Q: The target is acyl carrier protein from Burkholderiales: MNASPSQTASLQADTVSDWLVDYLARKLSIDPKKIDTEATFAEYGVDSMIAIVMSGDLSSWAACDLNPTALYEYPSISALSQHICELKGQGALAAGSMA

The starting antibody Fv, numbered sequentially along each chain, is: VH: QVQLVQSGAEVKKPGASVKVSCKGSGYHFRRLDIHWVRQAPGQRLEWIGEIWPYDGETRYNQKFKGRVTLTVDISASTAYMELSSLRSEDTAVYYCARNRPIFKRFDIWGQGTLVTVSS VL: DVVMTQSPLSLPVTPGEPASISCRSSQSLQDSDGYNYLNWYLQKPGQSPQLLIYGASNQASGVPDRFSGSGSGTDFTLKISRVEAEDVGVYYCMQSLETPYTFGQGTKVEIK

Folding the sequences together gives this model.
């Protein structure tokens, strides 16, 4: 079960990847073991409507601002989860540097 | 970079066991299954079995009749193959490979581990 | 077990010319969705296998366009439109429809 992270929850790429696997399995009504984290979202039949809803839900869950084009630049669970991990790390690093 | 790195060559006597490791990096290790394949000198590739790291579920080639055990250490991103009751015909290069659940293909292979069984 | 049979087993080639390898399975590799669980691998000298083609005809990432696959059901073909020196090695077909996954005998491609 992938509950929403607390403010102190790990933002490791693997945690984001697990959330995305469970999210897509529910949205597409398929077995999570058939989700290929290296395949593109297009290969699953993720259309633009699902992509928009997923990016909003992901942004809310991860507490980060996703660039609207992120799913096109990072079009797999593996790539997108790494990107989210970097965004959360950059935010933490930037706050420390600016302080 | 996605890669699978295996442990080094082993020399064993008949009746012993061998445990080969396969460390994955650069991808979400626990969400893609690991398969094991061997190649004896001059022979075709032979599938040994598979393991799903997330839940430890395994499937084995019946040819090995319970002599093989596949395990994972998720925290170390490492899969293991243990082959017991070794015979001279088990001399082979042993490979681990990452399977893609979509369209079931081995897209990344380890470098191979030579296991030599001789008296 | 599904038996995979390749021909030829040895294929001497001249660089720049086409090459073709056949793979035949003892039963259909096509599932109910029409997908063919047939993969092609190249094992270059001293290296581990590398994926070339999956699903009979889909080119794997990073594989040169000169490699193509075709076929359905029980009969499959790998083609190299213009063989290069770096293409030498042993080519294997593999079925992934059902366990145990099984490989063909291999086709050794070498420069003549």
């Amino acid at each position: 079960m992938n509950a929403s992270p607390s403010q102190t929850a790990s933002l490791q790429a693997d945690t984001v990847s697990d959330w995305l696997v469970d999210y897509l399995a529910r949205k597409l009504s398929i077995d999570p073991k058939k989700i290929d984290t290296e395949a593109t979202f297009a290969e699953y039949g993720v259309d633009s409507m699902i992509a928009i809803v997923m990016s909003g839900d992901l942004s809310s869950w991860a507490a980060c601002d996703l660039n609207p084009t992120a799913l096109y630049e990072y079009p797999s669970i593996s790539a997108l989860s790494q990107h989210i991990c970097e965004l959360k790390g950059q935010g933490a690093l930037a706050a420390g540097s600016m302080a | 970079q996605v890669q699978l790195v295996q442990s080094g060559a082993e020399v064993k006597k008949p009746g012993a066991s061998v445990k080969v490791s396969c460390k994955g990096s650069g991808y979400h290790f626990r969400r893609l299954d690991i398969h094991w394949v061997r190649q004896a000198p001059g022979q075709r590739l032979e599938w040994i079995g598979e393991i799903w790291p997330y839940d430890g579920e395994t499937r084995y080639n019946q040819k090995f009749k319970g002599r093989v055990t596949l395990t994972v250490d998720i925290s170390a991103s490492t899969a293991y193959m243990e082959l017991s009751s070794l015979r001279s015909e088990d001399t082979a290069v042993y490979y681990c490979a990452r399977n893609r659940p979509i369209f079931k293909r081995f897209d990344i292979w380890g470098q191979g581990t030579l296991v030599t069984v001789s008296s | 077990d599904v038996v995979m049979t390749q021909s030829p087993l040895s294929l001497p080639v001249t660089p720049g010319e086409p090459a073709s390898i056949s793979c035949r399975s003892s039963q259909s590799l096509q599932d109910s969705d029409g997908y063919n669980y047939l993969n092609w691998y190249l094992q270059k000298p001293g290296q581990s296998p590398q994926l070339l083609i999956y699903g009979a005809s889909n080119q794997a990432s990073g594989v040169p366009d000169r490699f193509s696959g075709s076929g359905s059901g029980t009969d499959f073909t790998l083609k190299i439109s213009r063989v290069e020196a770096e293409d030498v090695g042993v080519y294997y077909c593999m079925q992934s429809l059902e366990t145990p996954y099984t490989f063909g005998q291999g086709t050794k491609v070498e420069i003549k």

A: Every structure and outcome here comes from comparing computed predictions, not from measurement.

Q: Heavy-chain H:R100 salt-bridges target D36 and hydrogen-bonds to the E38 backbone (target residues carry no prefix). Is it correct that H:R100Y outperforms the starting design in predicted binding?

A: Incorrect; it underperforms badly, so the start remains our reference, the best design so far. No reliable pose emerges, plausibly because tyrosine lacks the positive charge that suits this acidic loop.

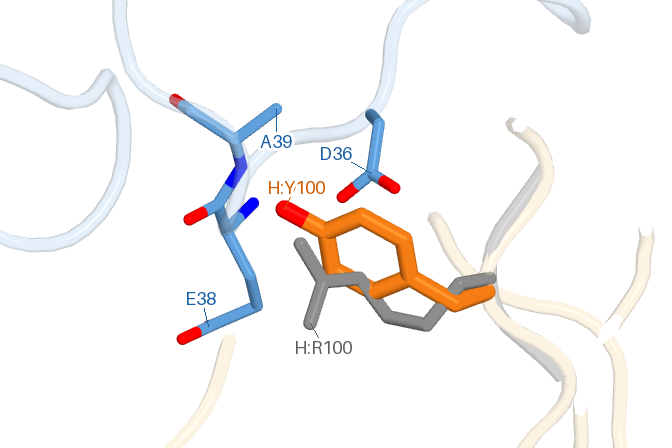
H:R100Y is overlaid on the earlier pose near D36 and E38, with the old side chain gray, the new orange and target residues blue. Only one of the repeated predictions is pictured each time, with dashes for its possible hydrogen bonds; the description keeps to bonds found in a majority of the models.

Q: H:H28 touches D14, S17 and D18, H:E57 salt-bridges K33, and H:P101 rests against K34 and D36. Is modelled binding worse or better with H:H28R, H:E57T and H:P101H?

A: Far worse, with no convincing placement. Losing a negative charge beside K33 may contribute, but the three effects cannot be separated.

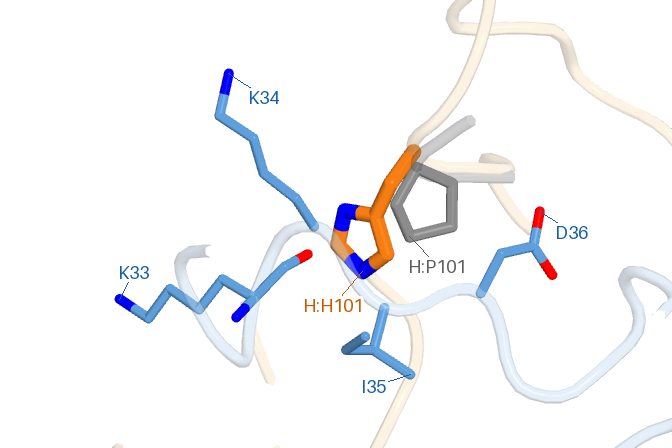
H:P101H is overlaid on the earlier pose beside K33 through D36.

Q: H:W52 lies against K33. Would H:W52Q likely compromise the binder's hold?

A: Yes, severely, in the prediction. The complex becomes uncertain, perhaps because glutamine offers no broad ring for the lysine's hydrocarbon stem to rest on.

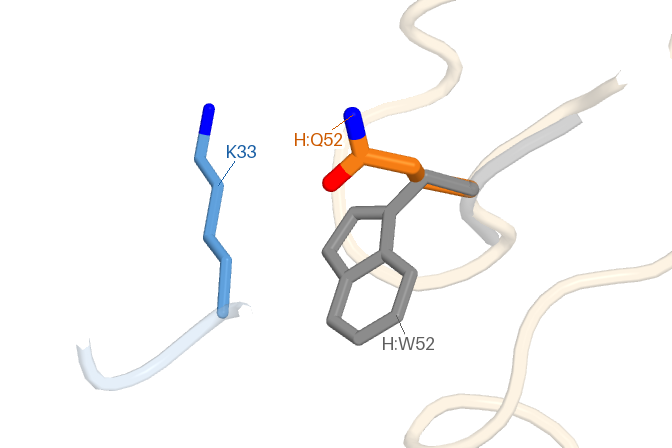
H:W52Q is shown beside K33.

Q: H:W52F and H:P101Q change the ring against K33 and the proline against K34 and D36. Is it correct that this variant outperforms the reference?

A: Correct; it is predicted to bind better and becomes the reference. H:F52 still meets K33, while H:Q101 hydrogen-bonds to the K33 backbone, contacts I35 and D36, and bonds to D36 through its own backbone. Elsewhere, H:R30 gains a salt bridge to D14 and H:L32 reaches D36. Proline lacks a backbone NH, so replacing it plausibly helps, though neither mutation is isolated.

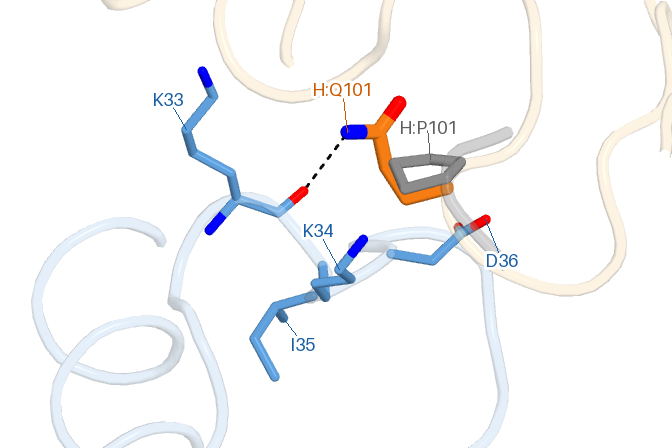
H:P101Q is shown beside K33 through D36.

Q: H:Y27 grazes E38, while H:R31 salt-bridges D18 and contacts V21 and T37. Is binding worse or better with H:Y27G and H:R31K?

A: Much worse, as modelled, and without a dependable pose. Glycine may loosen the loop, and lysine may not fill arginine's place.

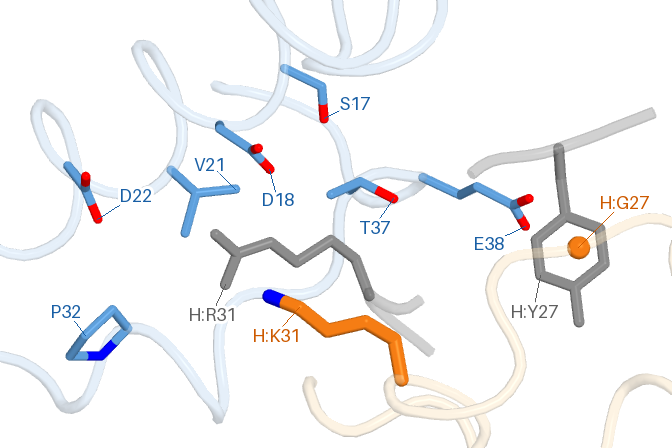
H:R31K and H:Y27G are shown with D18, V21, T37 and E38.

Q: H:F52 meets K33, and H:F103 just brushes E43. Would H:F52W with H:F103G likely compromise the hold?

A: Yes, a weaker hold is expected. Tryptophan still meets K33, glycine makes no lasting contact, and H:H28 loses hydrogen bonds to D14 and S81. H:F103 might support its loop's shape, but either mutation could be responsible.

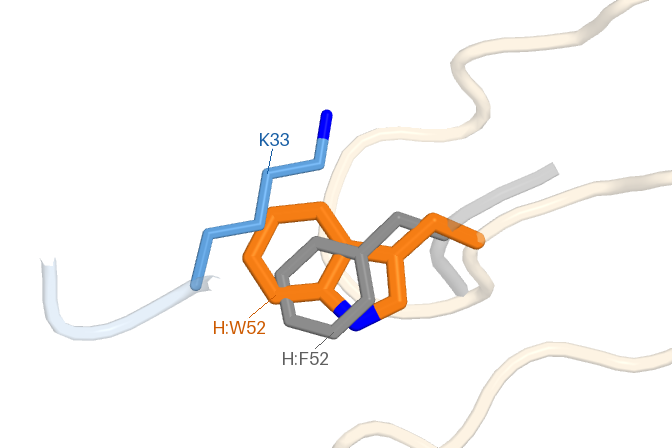
H:F52W is shown beside K33.

Q: H:F52 contacts K33, and H:R98 contacts E38. Is it correct that H:F52L with H:R98E outperforms the reference?

A: Incorrect; predicted binding falls sharply, leaving no trustworthy pose. Removing the ring or placing a negative charge near E38 could each be costly.

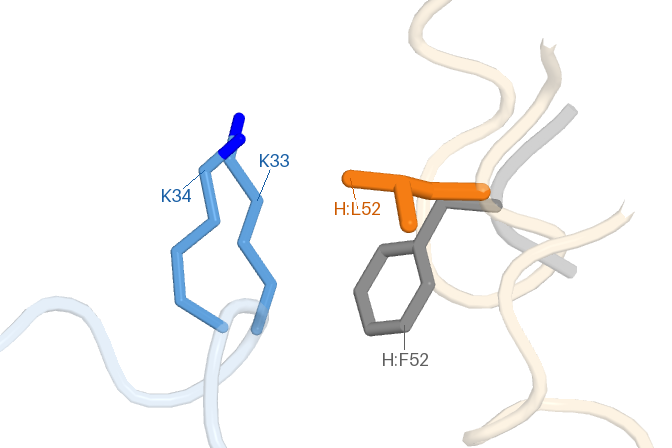
H:F52L is shown with K33 and K34.

Q: H:D55 pairs with K33, H:R100 grips D36 and E38, and H:Q101 bonds to K33 and D36. Is binding worse or better with H:D55Q, H:R100N and H:Q101K?

A: Far worse in the prediction, which cannot place the antibody reliably. Removing two salt-bridging charges together is a likely cause.

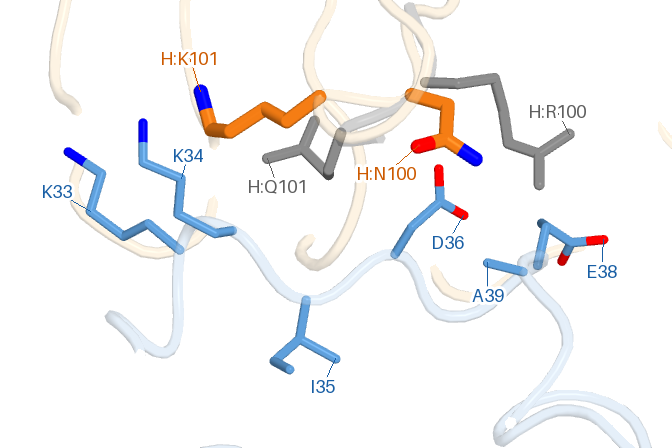
H:R100N and H:Q101K are overlaid on the earlier pose near K33, D36 and E38.

Q: H:Y27 only skims E38. Would H:Y27T alone likely compromise the hold?

A: Yes, the computed hold weakens. Threonine makes no stable contact, H:L32 and H:R100 lose packing against D36, and H:R98 loses it against E38. The tyrosine may therefore position its neighbours despite hardly touching the target itself.

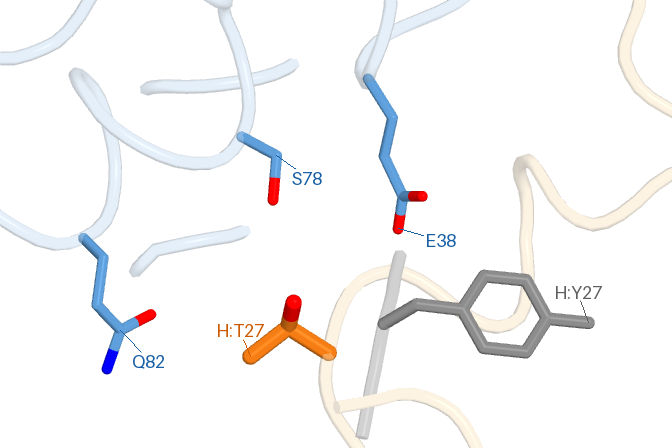
H:Y27T is shown with E38, S78 and Q82.

Q: H:I102 sits against D36 and Y44, its backbone hydrogen-bonded to D36. Is it correct that H:I102K outperforms the reference?

A: Correct; predicted binding improves, and this becomes the reference. Lysine keeps those contacts and adds E43. Its length and charge probably suit this acidic edge, although no salt bridge appears.

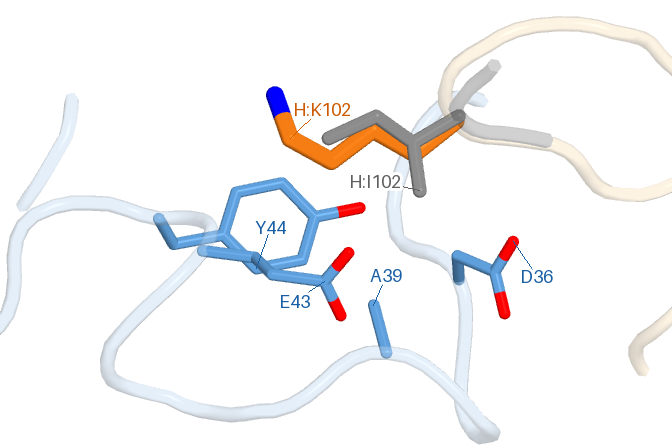
H:I102K is shown with D36, E43 and Y44.

Q: H:H28 now touches A13, S17 and S78 and hydrogen-bonds to D14 and S81. H:Y54 grazes D18, and H:K102 meets D36, E43 and Y44. Is binding worse or better with H:H28Y, H:Y54W and H:K102L?

A: Better, as modelled, and all three carry forward. H:Y28 lies along D14, S17 and D18, hydrogen-bonding to D18; H:W54 presses against D18; and H:L102 keeps lysine's contacts and adds A39. Improved packing seems to outweigh the salt bridges H:R30 loses to D14 and D18, though no single mutation can take credit.

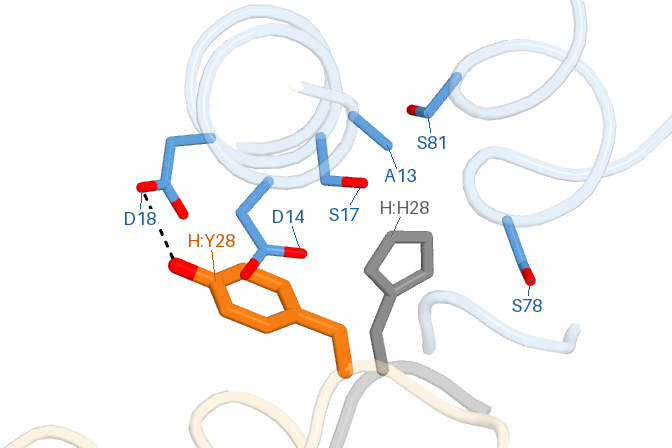
H:H28Y is shown with D14, S17, D18 and S81.

Q: H:R98 now only brushes E38, while H:Q101 follows K33 through D36. Would H:R98Y with H:Q101N likely compromise the hold?

A: Yes, a large loss is predicted. The antibody adopts a different pose, with H:N101 bonding to D47 and touching I50, and H:Y98 making no consistent contact. The shorter amide may fit the original site poorly, though the tyrosine could also disturb it.

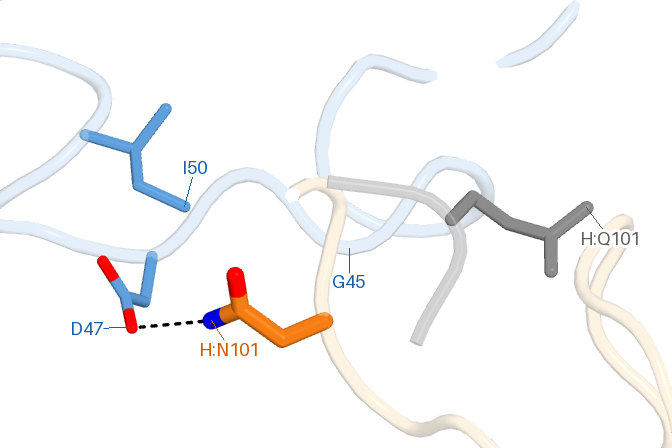
H:Q101N is shown near D47 and I50, with the old binder overlaid on the new pose.

Q: H:R31 pairs with D18, H:L32 touches D36, and H:R100 holds D36 and E38. Is it correct that combining H:R31N, H:L32Q and H:R100H outperforms the reference?

A: Incorrect; it is expected to underperform greatly, and its placement is unresolved. Losing two arginines that face acidic residues probably matters.

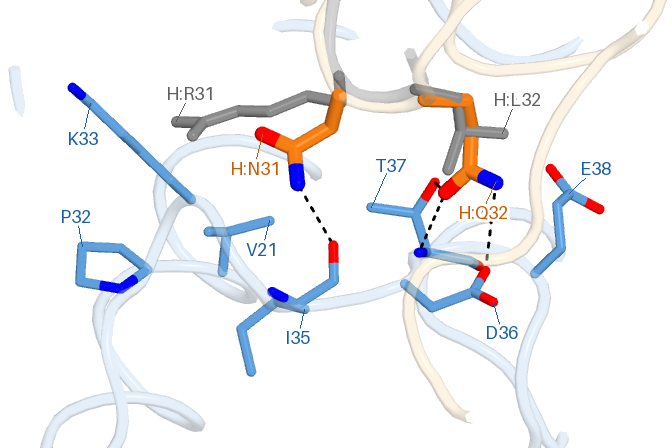
H:R31N and H:L32Q are shown with V21, D36 and T37.

Q: Besides pairing with D18, H:R31 leans on V21 and T37. Is binding worse or better with H:R31K alone?

A: Far worse, by prediction. Lysine keeps the D18 salt bridge and the T37 contact but loses V21. Charge alone seems insufficient, and arginine's longer reach and flat tip may provide the fit.

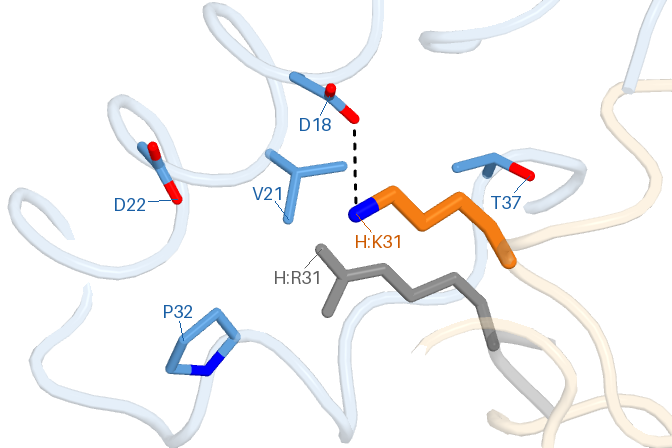
H:R31K is shown with D18, V21 and T37.

Q: H:Y27 skims E38, H:Y28 covers D14, S17 and D18, and H:Q101 follows K33 through D36. Would H:Y27P, H:Y28D and H:Q101N likely compromise the hold?

A: Yes, the modelled hold is much weaker. Neither H:P27 nor H:D28 keeps steady contact, H:N101 bonds to the K34 backbone instead, and neighbours lose packing at D36 and T37. The acidic helix may repel aspartate, among other possible causes.

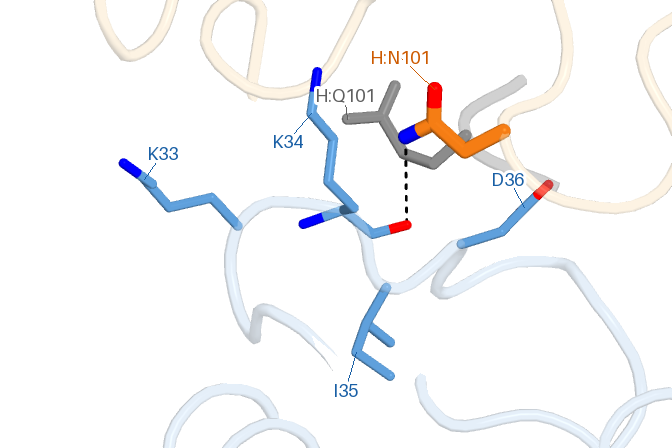
H:Q101N is shown beside K33 through D36.

Q: H:Q101 bonds to K33 and D36, H:L102 touches D36, A39, E43 and Y44, and light-chain L:Q30 has no regular target contact. Is it correct that combining H:Q101A, H:L102Y and L:Q30L outperforms the reference?

A: Incorrect; computed binding is far poorer, with no settled pose. Alanine cannot make glutamine's side-chain hydrogen bond, which may be part of the reason.

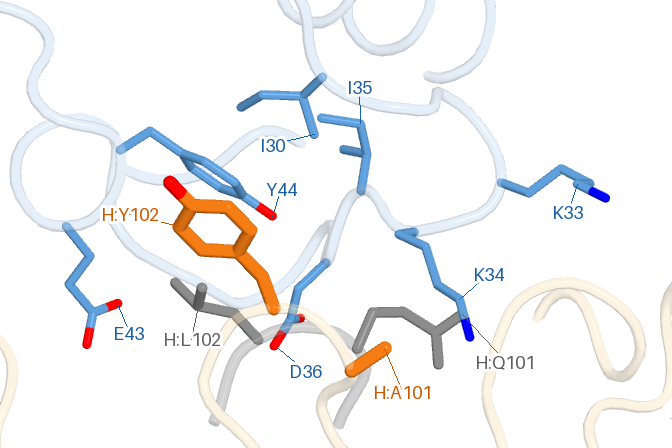
H:L102Y and H:Q101A are shown with K33, D36, E43 and Y44.

Q: H:E57 salt-bridges K33, and H:L102 occupies that same patch by A39 and Y44. Is binding worse or better with H:E57Q and H:L102Y?

A: Much worse, as predicted. H:Q57 hardly reaches K33, while H:Y102 gains a hydrogen bond to the E43 backbone but loses A39. The missing salt bridge, the bulkier ring or both may be responsible.

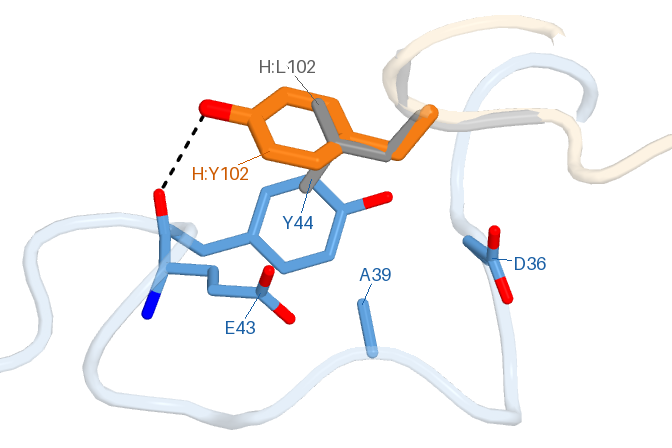
H:L102Y is shown with D36, A39, E43 and Y44.

Q: Which design is best overall?

A: The one carrying H:H28Y, H:W52F, H:Y54W, H:P101Q and H:I102L, which has a confidently modelled interface and is predicted to bind far better than the start: VH: QVQLVQSGAEVKKPGASVKVSCKGSGYYFRRLDIHWVRQAPGQRLEWIGEIFPWDGETRYNQKFKGRVTLTVDISASTAYMELSSLRSEDTAVYYCARNRQLFKRFDIWGQGTLVTVSS VL: DVVMTQSPLSLPVTPGEPASISCRSSQSLQDSDGYNYLNWYLQKPGQSPQLLIYGASNQASGVPDRFSGSGSGTDFTLKISRVEAEDVGVYYCMQSLETPYTFGQGTKVEIK

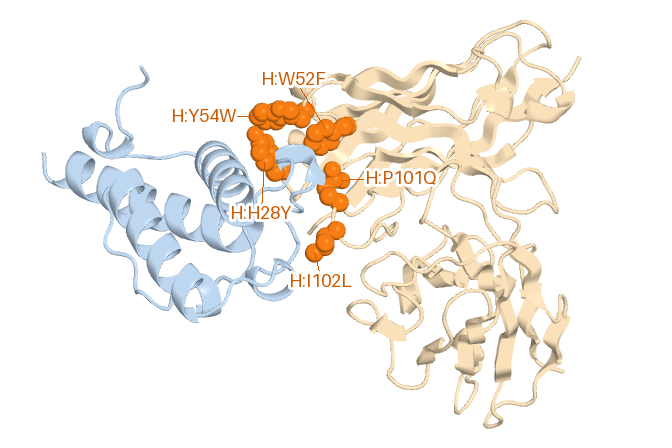
The final complex shows the target in pale blue and the binder in pale orange, with side chains that differ from the start as orange spheres.

Q: What does this target want from a binder?

A: The predictions favor heavy-chain arginines against its acidic surface: H:R31 at D18, V21 and T37, and H:R100 at D36 and E38. Around K33, they favor an aromatic ring at H:52 alongside acidic H:D55 and H:E57, though those acids only change together with other residues. Also on evidence from combined mutations, they favor H:Q101 hydrogen-bonding along K33 to D36, H:L102 against A39 and Y44, and aromatic H:Y28 and H:W54 by D18.

They argue against replacing either arginine, even with lysine at H:31, putting glutamine at H:52, or shrinking H:Y27, which seems to brace the interface. Variants with asparagine at H:101, tyrosine at H:102 or a replacement for H:R98 also fare poorly, though none of those changes is isolated.